Minibinder substitutions against a bacterial leucine-binding protein domain

The target was a bacterial leucine-binding protein domain-containing protein, possibly just one domain of it.

Target sequence: MKECRKMGISPKFFGDVATVTPQTLELAGESSRNSMYVIHSAMPQENVPGMTEMKSILKKYRPDLERIDPLMTVAWAGGIALAEVIKRAGRDLTREGLVNAAESLRGFETGGLVPPITYGPTSQGPISRKGLHALRVLKADIDKMIFVPITGWRKTSM

Starting binder sequence: SSPIEKFLETLKENFEGFDPSEVFEKLLEIFDTLSDEGFEFPGGAFLLGLFMKEVKESGDEEEIKKVKKLVEKSKKSDKFKPSVEFVKKFFDFS

The predicted pose of the binder on its target:
């Protein structure tokens, strides 16, 4: 308890994304000041090509939407990756065809929304099917109600 | 053209003759297959949202109803939950 607070969050990633929202900071108030989080995605304030493109499309389809949270960013990146898998599988939409197409993603770029996506065969262990192999640390800025990256991307494992 | 437009063209080519609800159901099946194989993709929300928008703009009330039923069914699966939450938030589904 009094030891240095571990970030504590497992590198299993979509549950952690759900806590990285302005609403979490709003509910926790001052107790969330300078709290730290680990995540695989860019933050909405970042100027990366994938974020710019995603915002442009969102404005076209949802002009009433004023903010984007990390869950939307991760879902968008996953959608782009899945679209590529479907394209590579072509008409071979069998289980084997889909697996082969997904495993062909090697450093697949999402315009910086997430680290390059790489899938591999299960013979390399279950982590090979996670697709994301880097994370970074965020610090809460409750005055701005955002999460600020304080590290670069740090490799996890294959 | 945008990655969205290219994706929609790919689906039209791969699923020629399918009703929108049939394409949507096929996408859910693809998710299920890849999830069963252990792949982690949060990706269905983006694509599901595109089809919801297309179906709503068509005005085809029967297809809209079919797609809404498929969305409600998919909420029961933990492997689709992040995608379903994105679709709900993005498209105001209730």
């Amino acid at each position: 308890m009094k030891e240095c607070r571990k970030m504590g969050i497992s590198p299993k990633f979509f549950g952690d994304v759900a806590t990285v929202t302005p609403q979490t900071l709003e509910l926790a108030g001052e107790s969330s000041r300078n709290s730290m989080y680990v995540i695989h995605s860019a933050m909405p304030q970042e100027n990366v090509p994938g974020m710019t493109e995603m915002k442009s499309i969102l404005k076209k389809y949802r002009p009433d939407l004023e903010r984007i949270d990390p869950l939307m960013t991760v879902a968008w990146a996953g959608g782009i990756a899945l679209a590529e898998v479907i394209k590579r599988a072509g008409r071979d939409l069998t289980r084997e065809g889909l697996v082969n197409a997904a495993e062909s993603l090697r450093g697949f770029e999402t315009g910086g929304l997430v680290p390059p996506i790489t899938y591999g065969p299960t013979s390399q262990g279950p982590i090979s099917r996670k697709g994301l192999h880097a994370l970074r640390v965020l610090k809460a800025d409750i005055d701005k109600m955002i999460f600020v990256p304080i590290t670069g991307w740090r490799k996890t494992s294959m | 053209s945008s990655p969205i437009e290219k994706f929609l063209e790919t689906l039209k080519e791969n699923f020629e003759g399918f009703d929108p609800s049939e394409v949507f159901e096929k996408l859910l099946e693809i998710f299920d297959t890849l999830s069963d194989e252990g792949f982690e993709f949060p990706g269905g929300a983006f694509l599901l949202g595109l089809f919801m928008k297309e179906v709503k703009e068509s005005g085809d009330e029967e297809e809209i109803k079919k797609v809404k039923k498929l969305v409600e069914k998919s909420k029961k699966s933990d492997k689709f939950k992040p995608s379903v939450e994105f679709v709900k938030k993005f498209f105001d589904f209730s």

All structures and effects described here were computed, and none was confirmed by experiment.

Round 1 introduced F7I/E85A into the binder and left predicted affinity essentially unchanged. Ile7, in the first helix, kept the phenylalanine's contact with target Ala83 and added Ile80, while binder position 85 gave up only a glancing contact. The starting design remained the incumbent.

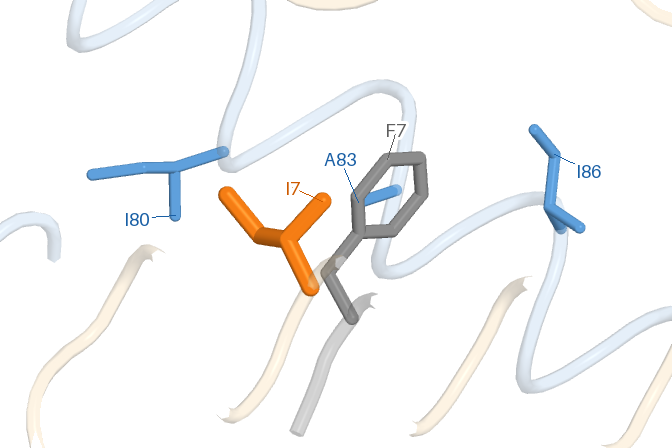
F7I beside target Ile80, Ala83 and Ile86, with the old side chain gray, the new one orange and target residues blue. Only one of the repeated predictions is pictured each time, with dashes for its possible hydrogen bonds; a bond that most other predictions lack is treated as absent in the text.

In round 2, F15I/E37K/F41L/F46Y gave a predicted loss and was dropped. Lysine at binder position 37 forfeited the salt bridge to target Arg95, putting like charges near each other. In the adjoining loop, Leu41 no longer reached target Ala81, Val85 or Tyr119, and Ile15 drew back from target Leu93. Any of these could have contributed.

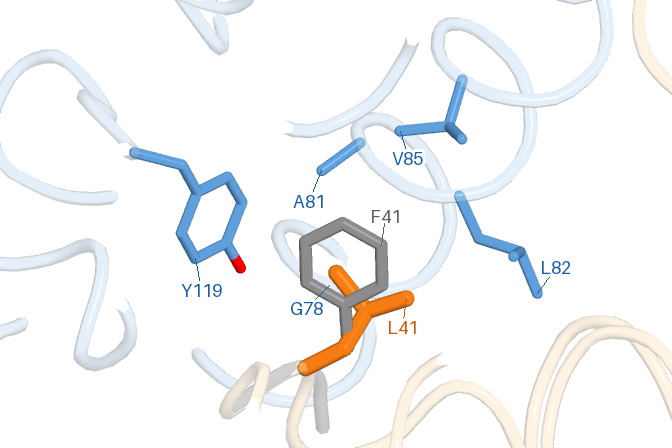
F41L with target Gly78, Ala81, Leu82, Val85 and Tyr119.

F7W/T33M/E13S/K89N, in round 3, made no appreciable difference to predicted binding, and the incumbent stayed. Binder Trp7 lay against target Ala83 and Ile86, and Met33 met target Arg95 and Leu98 just as threonine had. Both sites seemed to have room for a larger side chain without profiting from it.

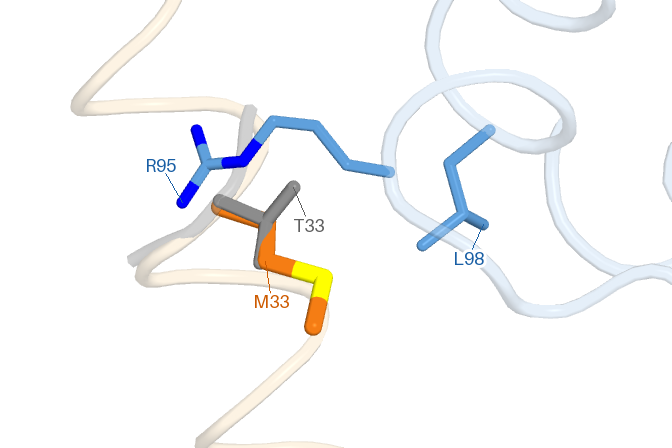
T33M next to target Arg95 and Leu98.

Round 4 tried I30T/F46L, with predicted affinity about level, so neither was kept. Each smaller side chain held part of its old footprint: binder Thr30 retained target Leu98 but lost Ile86, and binder Leu46 retained target Trp76 but lost Gly79. An aromatic ring at 46 was apparently dispensable.

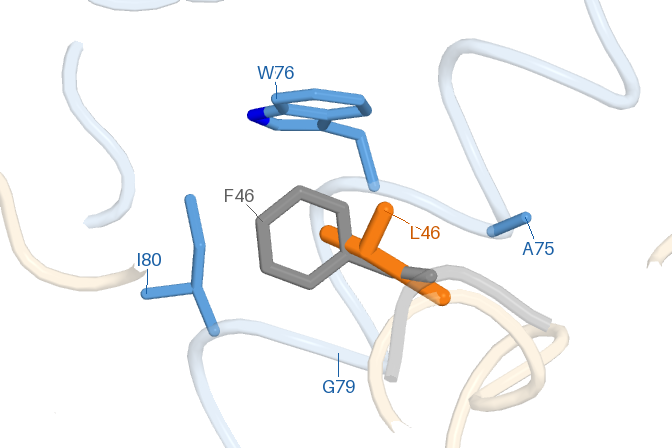
F46L facing target Ala75, Trp76, Gly79 and Ile80.

The round 5 pair, L27W/E40Y, was predicted to weaken binding and was set aside. Tyr40 preserved the binder loop's backbone hydrogen bonds to target Tyr119 and Arg129 but could not form the glutamate's salt bridge with Lys130. Binder Trp27 reached target Leu82 while binder Leu47 lost it, so crowding was another possible cause.

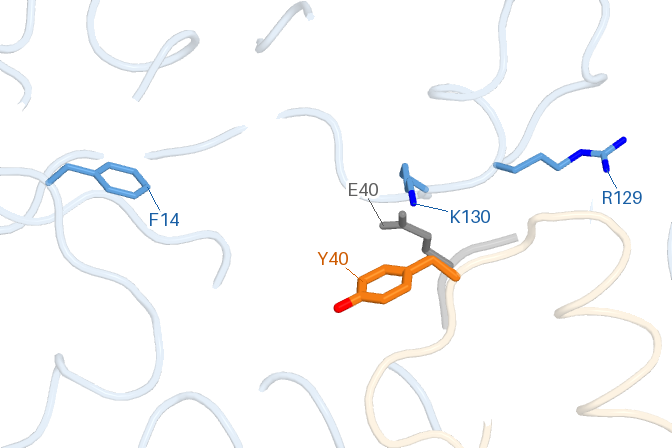
E40Y with target Phe14, Arg129 and Lys130.

Round 6 brought A45L/F46M and a predicted gain, making this design the incumbent. In the binder's third helix, Met46 stayed on target Trp76 and exchanged Gly79 for Ala75. Position 45 had no lasting target contact before or after. Flexible methionine may have fitted the target helix better, or leucine may have steadied the binder, but the contacts did not settle it.

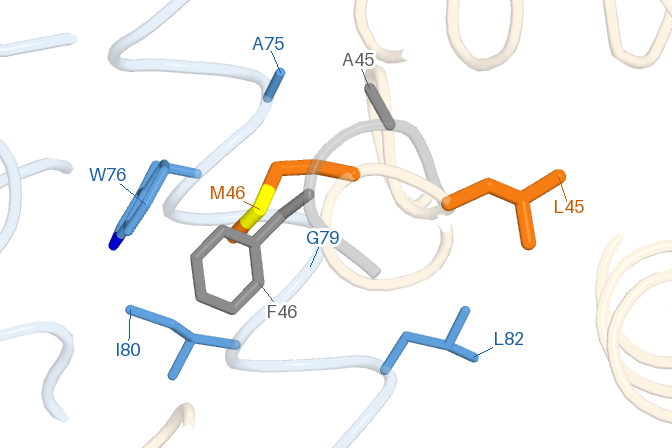
F46M and A45L opposite target Ala75, Trp76, Gly79, Ile80 and Leu82.

With G38F/P42F in round 7, predicted affinity decreased, and the incumbent stood. Binder Gly38 had only grazed target Arg129, whereas Phe38 spread across Val99, Ala102, Glu103, Tyr119 and Arg129, the patch that binder Phe39 served. Phe42 lost the proline's contact with target Val74 and found no stable replacement. Removing both glycine and proline may have distorted the loop and its entry into the third helix.

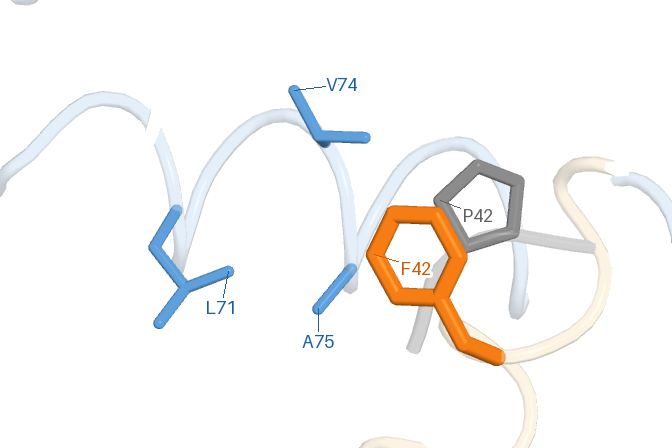
P42F near target Leu71, Val74 and Ala75.

Round 8 combined G38F/G59K, for a large predicted loss, and was discarded. Binder position 59 stayed clear of the target. Phe38 again covered the same patch, and binder Phe39 lost target Val99, Ala102 and Glu103. The new ring seemed to displace its neighbour instead of adding to the interface.

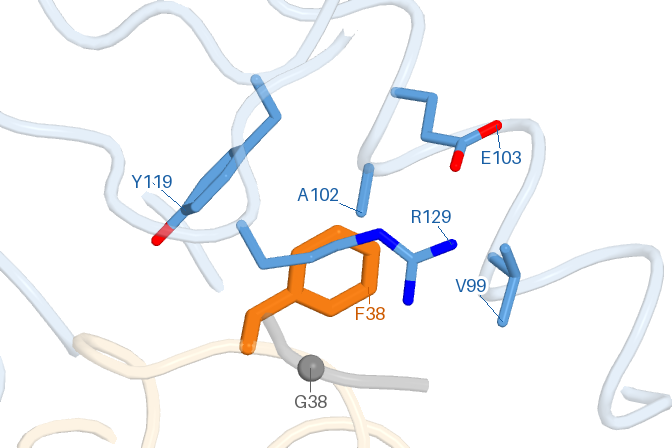
G38F against target Val99, Ala102, Glu103, Tyr119 and Arg129.

T33V/E40D/F41N/F86L was predicted to strengthen binding in round 9, and all four substitutions passed into the new incumbent. Binder Asn41 gave up the ring's contacts with target Ala81 and Val85 but hydrogen-bonded to Tyr119 and the backbone of Gly78. That site evidently offered polar partners that neither phenylalanine nor leucine could use.

Binder Asp40 kept the backbone bond to target Arg129 but lost the one to Tyr119 and the Lys130 salt bridge, so that bridge was not essential. Val33 preserved the threonine's contacts, and Leu86, in the fifth helix, moved from target Met72 to Leu71 while keeping Ala75. No single substitution could be credited.

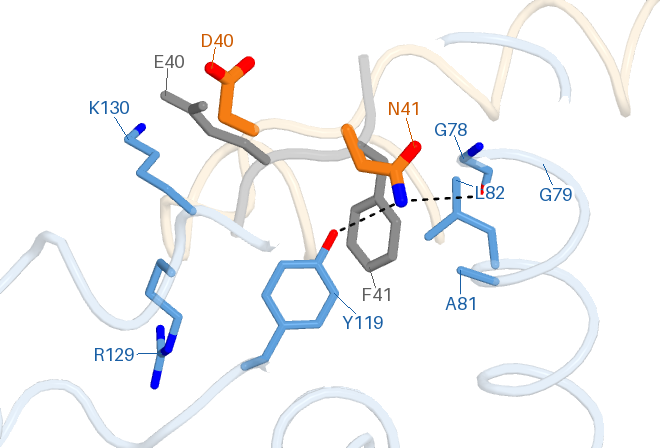
F41N and E40D with target Gly78, Gly79, Ala81, Leu82, Tyr119, Arg129 and Lys130.

Predicted affinity decreased sharply with F7L/P42F in round 10, and the pair was rejected. Binder Leu7 still touched target Ala83. Phe42 left the proline's place on target Val74 and Ala75 for Ala81, Leu82, Val85, Ala102 and Tyr119. Meanwhile binder Asn41 lost its bond to target Gly78, and binder Phe31 came off target Leu82 and Ile86, suggesting that the ring entered at its neighbours' expense.

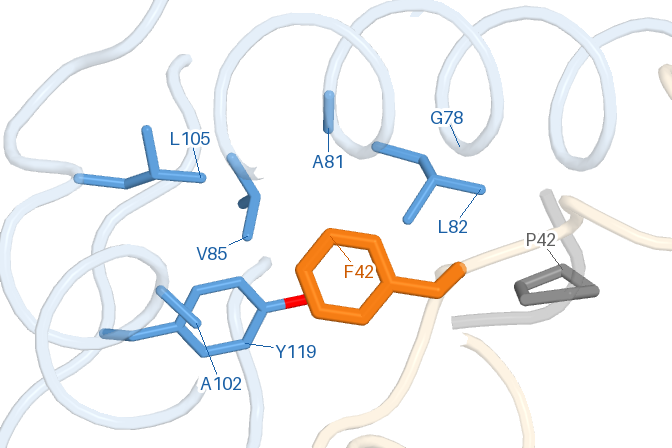
P42F among target Gly78, Ala81, Leu82, Val85, Ala102, Leu105 and Tyr119.

Round 11, E13D/F31Y/K89D/F90Y, produced a large predicted loss and left the incumbent in place. Binder Lys89 had by then formed a salt bridge with target Asp69, which aspartate could not keep and might have repelled. Binder Tyr90 left target Ala75 and Trp76 and bonded to the Asp69 backbone, while binder Tyr31 lost target Leu82 and Ile86. Added hydroxyls plausibly suited these nonpolar surfaces poorly.

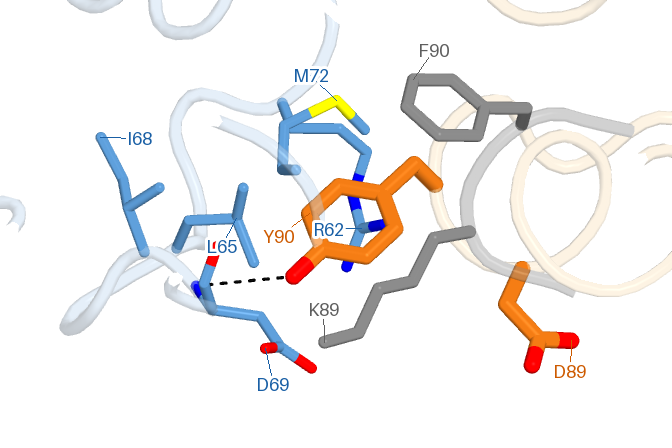
F90Y and K89D with target Arg62, Leu65, Ile68, Asp69 and Met72, the old binder laid onto the new pose.

P3D/F7L/V33I/F39E, in round 12, was predicted to weaken binding greatly and was not retained. The variant could not be placed reliably on the target, so its contacts were unknown. One plausible liability was a charge replacing binder Phe39, whose ring had covered target Val99, Ala102, Tyr119 and Arg129.

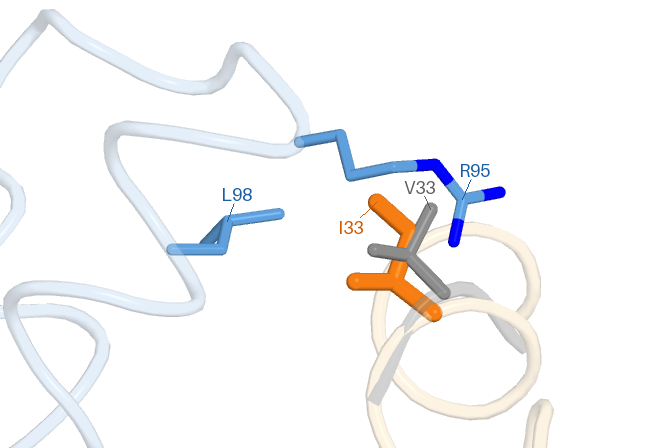
V33I near target Arg95 and Leu98, the variant laid onto the earlier design's pose.

For L34V/F39I/L47V/K53R in round 13, the result was a predicted loss, and the incumbent held. Binder Ile39 and Arg53 kept their predecessors' partners, but Val34 lost target Leu98 and Val47 lost target Ala83. The shorter valines probably left the hydrophobic face less well filled.

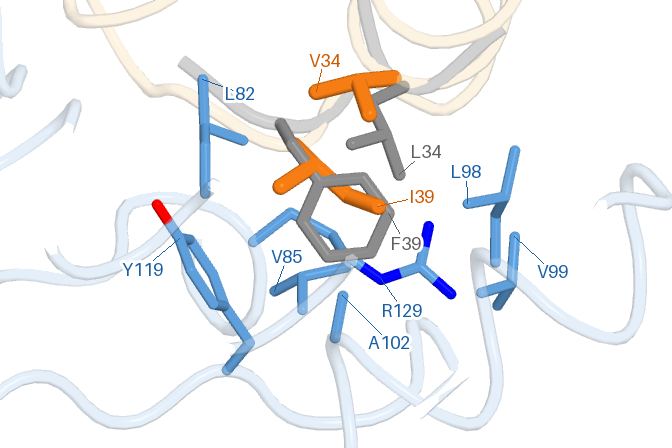
F39I and L34V with target Leu82, Val85, Leu98, Val99, Ala102, Tyr119 and Arg129.

Round 14 made P42V/G43S/K53W/E54L, which decreased predicted affinity and was not carried forward. Binder Val42 shifted from target Val74 and Ala75 to Ala81, Leu82 and Tyr119, and Leu54 could not make the glutamate's hydrogen bond to target Tyr61. New backbone bonds from Ser43 to target Gly78 and Gly79, and Trp53's contact with target Arg62, apparently did not compensate.

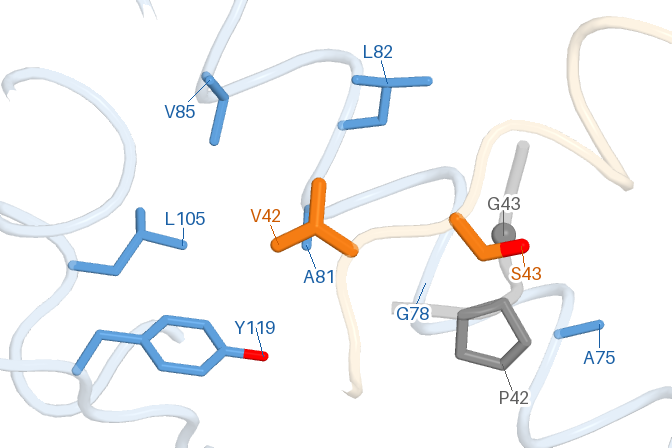
P42V and G43S with target Ala75, Gly78, Ala81, Leu82, Val85 and Tyr119, the old binder laid onto the new pose.

A predicted loss followed S2N/P42F/L47V/K88E in round 15, so the incumbent was unchanged. Binder Phe42 settled as in round 10, and again binder Phe31 lost its packing and Asn41 its bond to target Gly78. Val47 retained only target Gly79, and Glu88 lost the backbone bond to target Arg62.

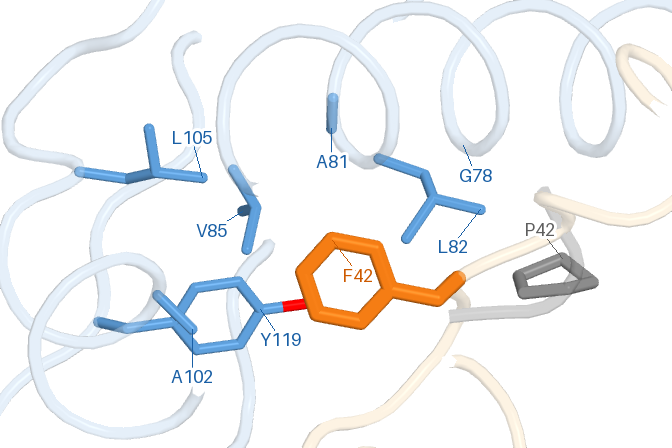
P42F beside target Gly78, Ala81, Leu82, Val85, Ala102 and Tyr119.

In round 16, E13Y/F39M/L47Y/E54I was predicted to weaken binding substantially and was dropped. Binder Met39 traded target Val99 for Glu103, Tyr47 lost target Leu82 and Ala83, and Ile54 lost the bond to target Tyr61. Binder Phe31 and Leu34 also lost their packing, so tyrosine at 47 may have fitted badly enough to loosen the second helix.

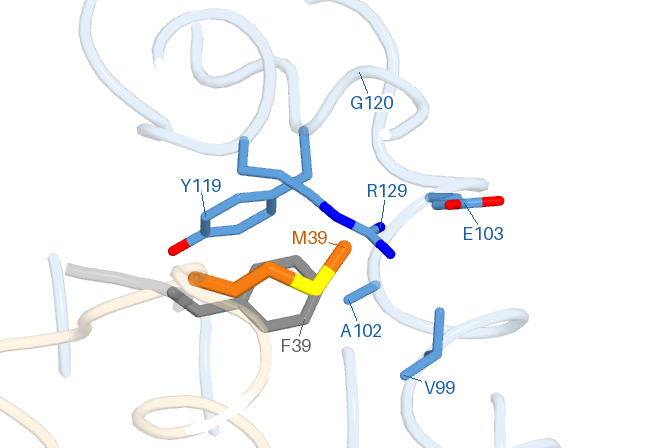
F39M with target Val99, Ala102, Glu103, Tyr119, Gly120 and Arg129.

The best design was therefore the round 9 incumbent, carrying T33V/E40D/F41N/A45L/F46M/F86L. It had a confidently modelled interface and a large predicted gain over the start.

Final binder sequence: SSPIEKFLETLKENFEGFDPSEVFEKLLEIFDVLSDEGFDNPGGLMLLGLFMKEVKESGDEEEIKKVKKLVEKSKKSDKFKPSVELVKKFFDFS

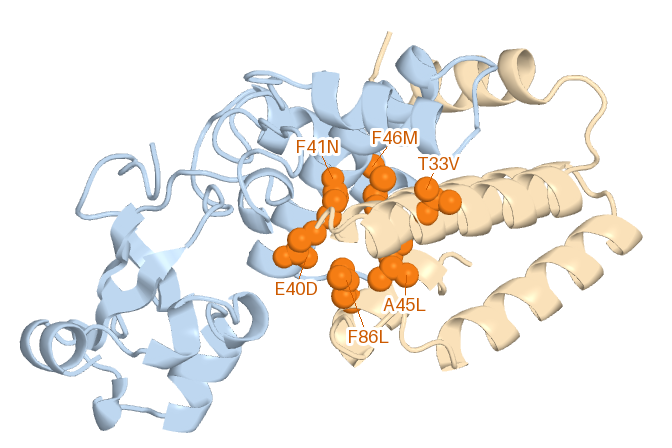
The final complex, with the target pale blue, the binder pale orange and side chains that differ from the start as orange spheres.

Overall, the predictions favored closely fitted nonpolar side chains along the target's helices: binder Phe31 and Leu47 around target Leu82, binder Leu34 on target Leu98, and binder Met46, Leu86 and Phe90 along the stretch from target Leu71 to Gly79. In the binder loop they favored Gly38, an aromatic Phe39 over target Val99 and Tyr119, a small polar Asn41 bonding to target Gly78 and Tyr119, and Pro42 opening the third helix. Binder Glu37, Glu54 and Lys89 supplied complementary partners for target Arg95, Tyr61 and Asp69, while binder positions 7 and 33 accepted some variation.

The changes to avoid, on these predictions, were bulk at binder position 38, replacing Phe39 or Pro42, valine or tyrosine at 47, and charge reversal at 37 or 89. All were tested alongside other substitutions, so their individual effects remained inferences. New contacts were a poor guide when they came at the cost of a neighbour's.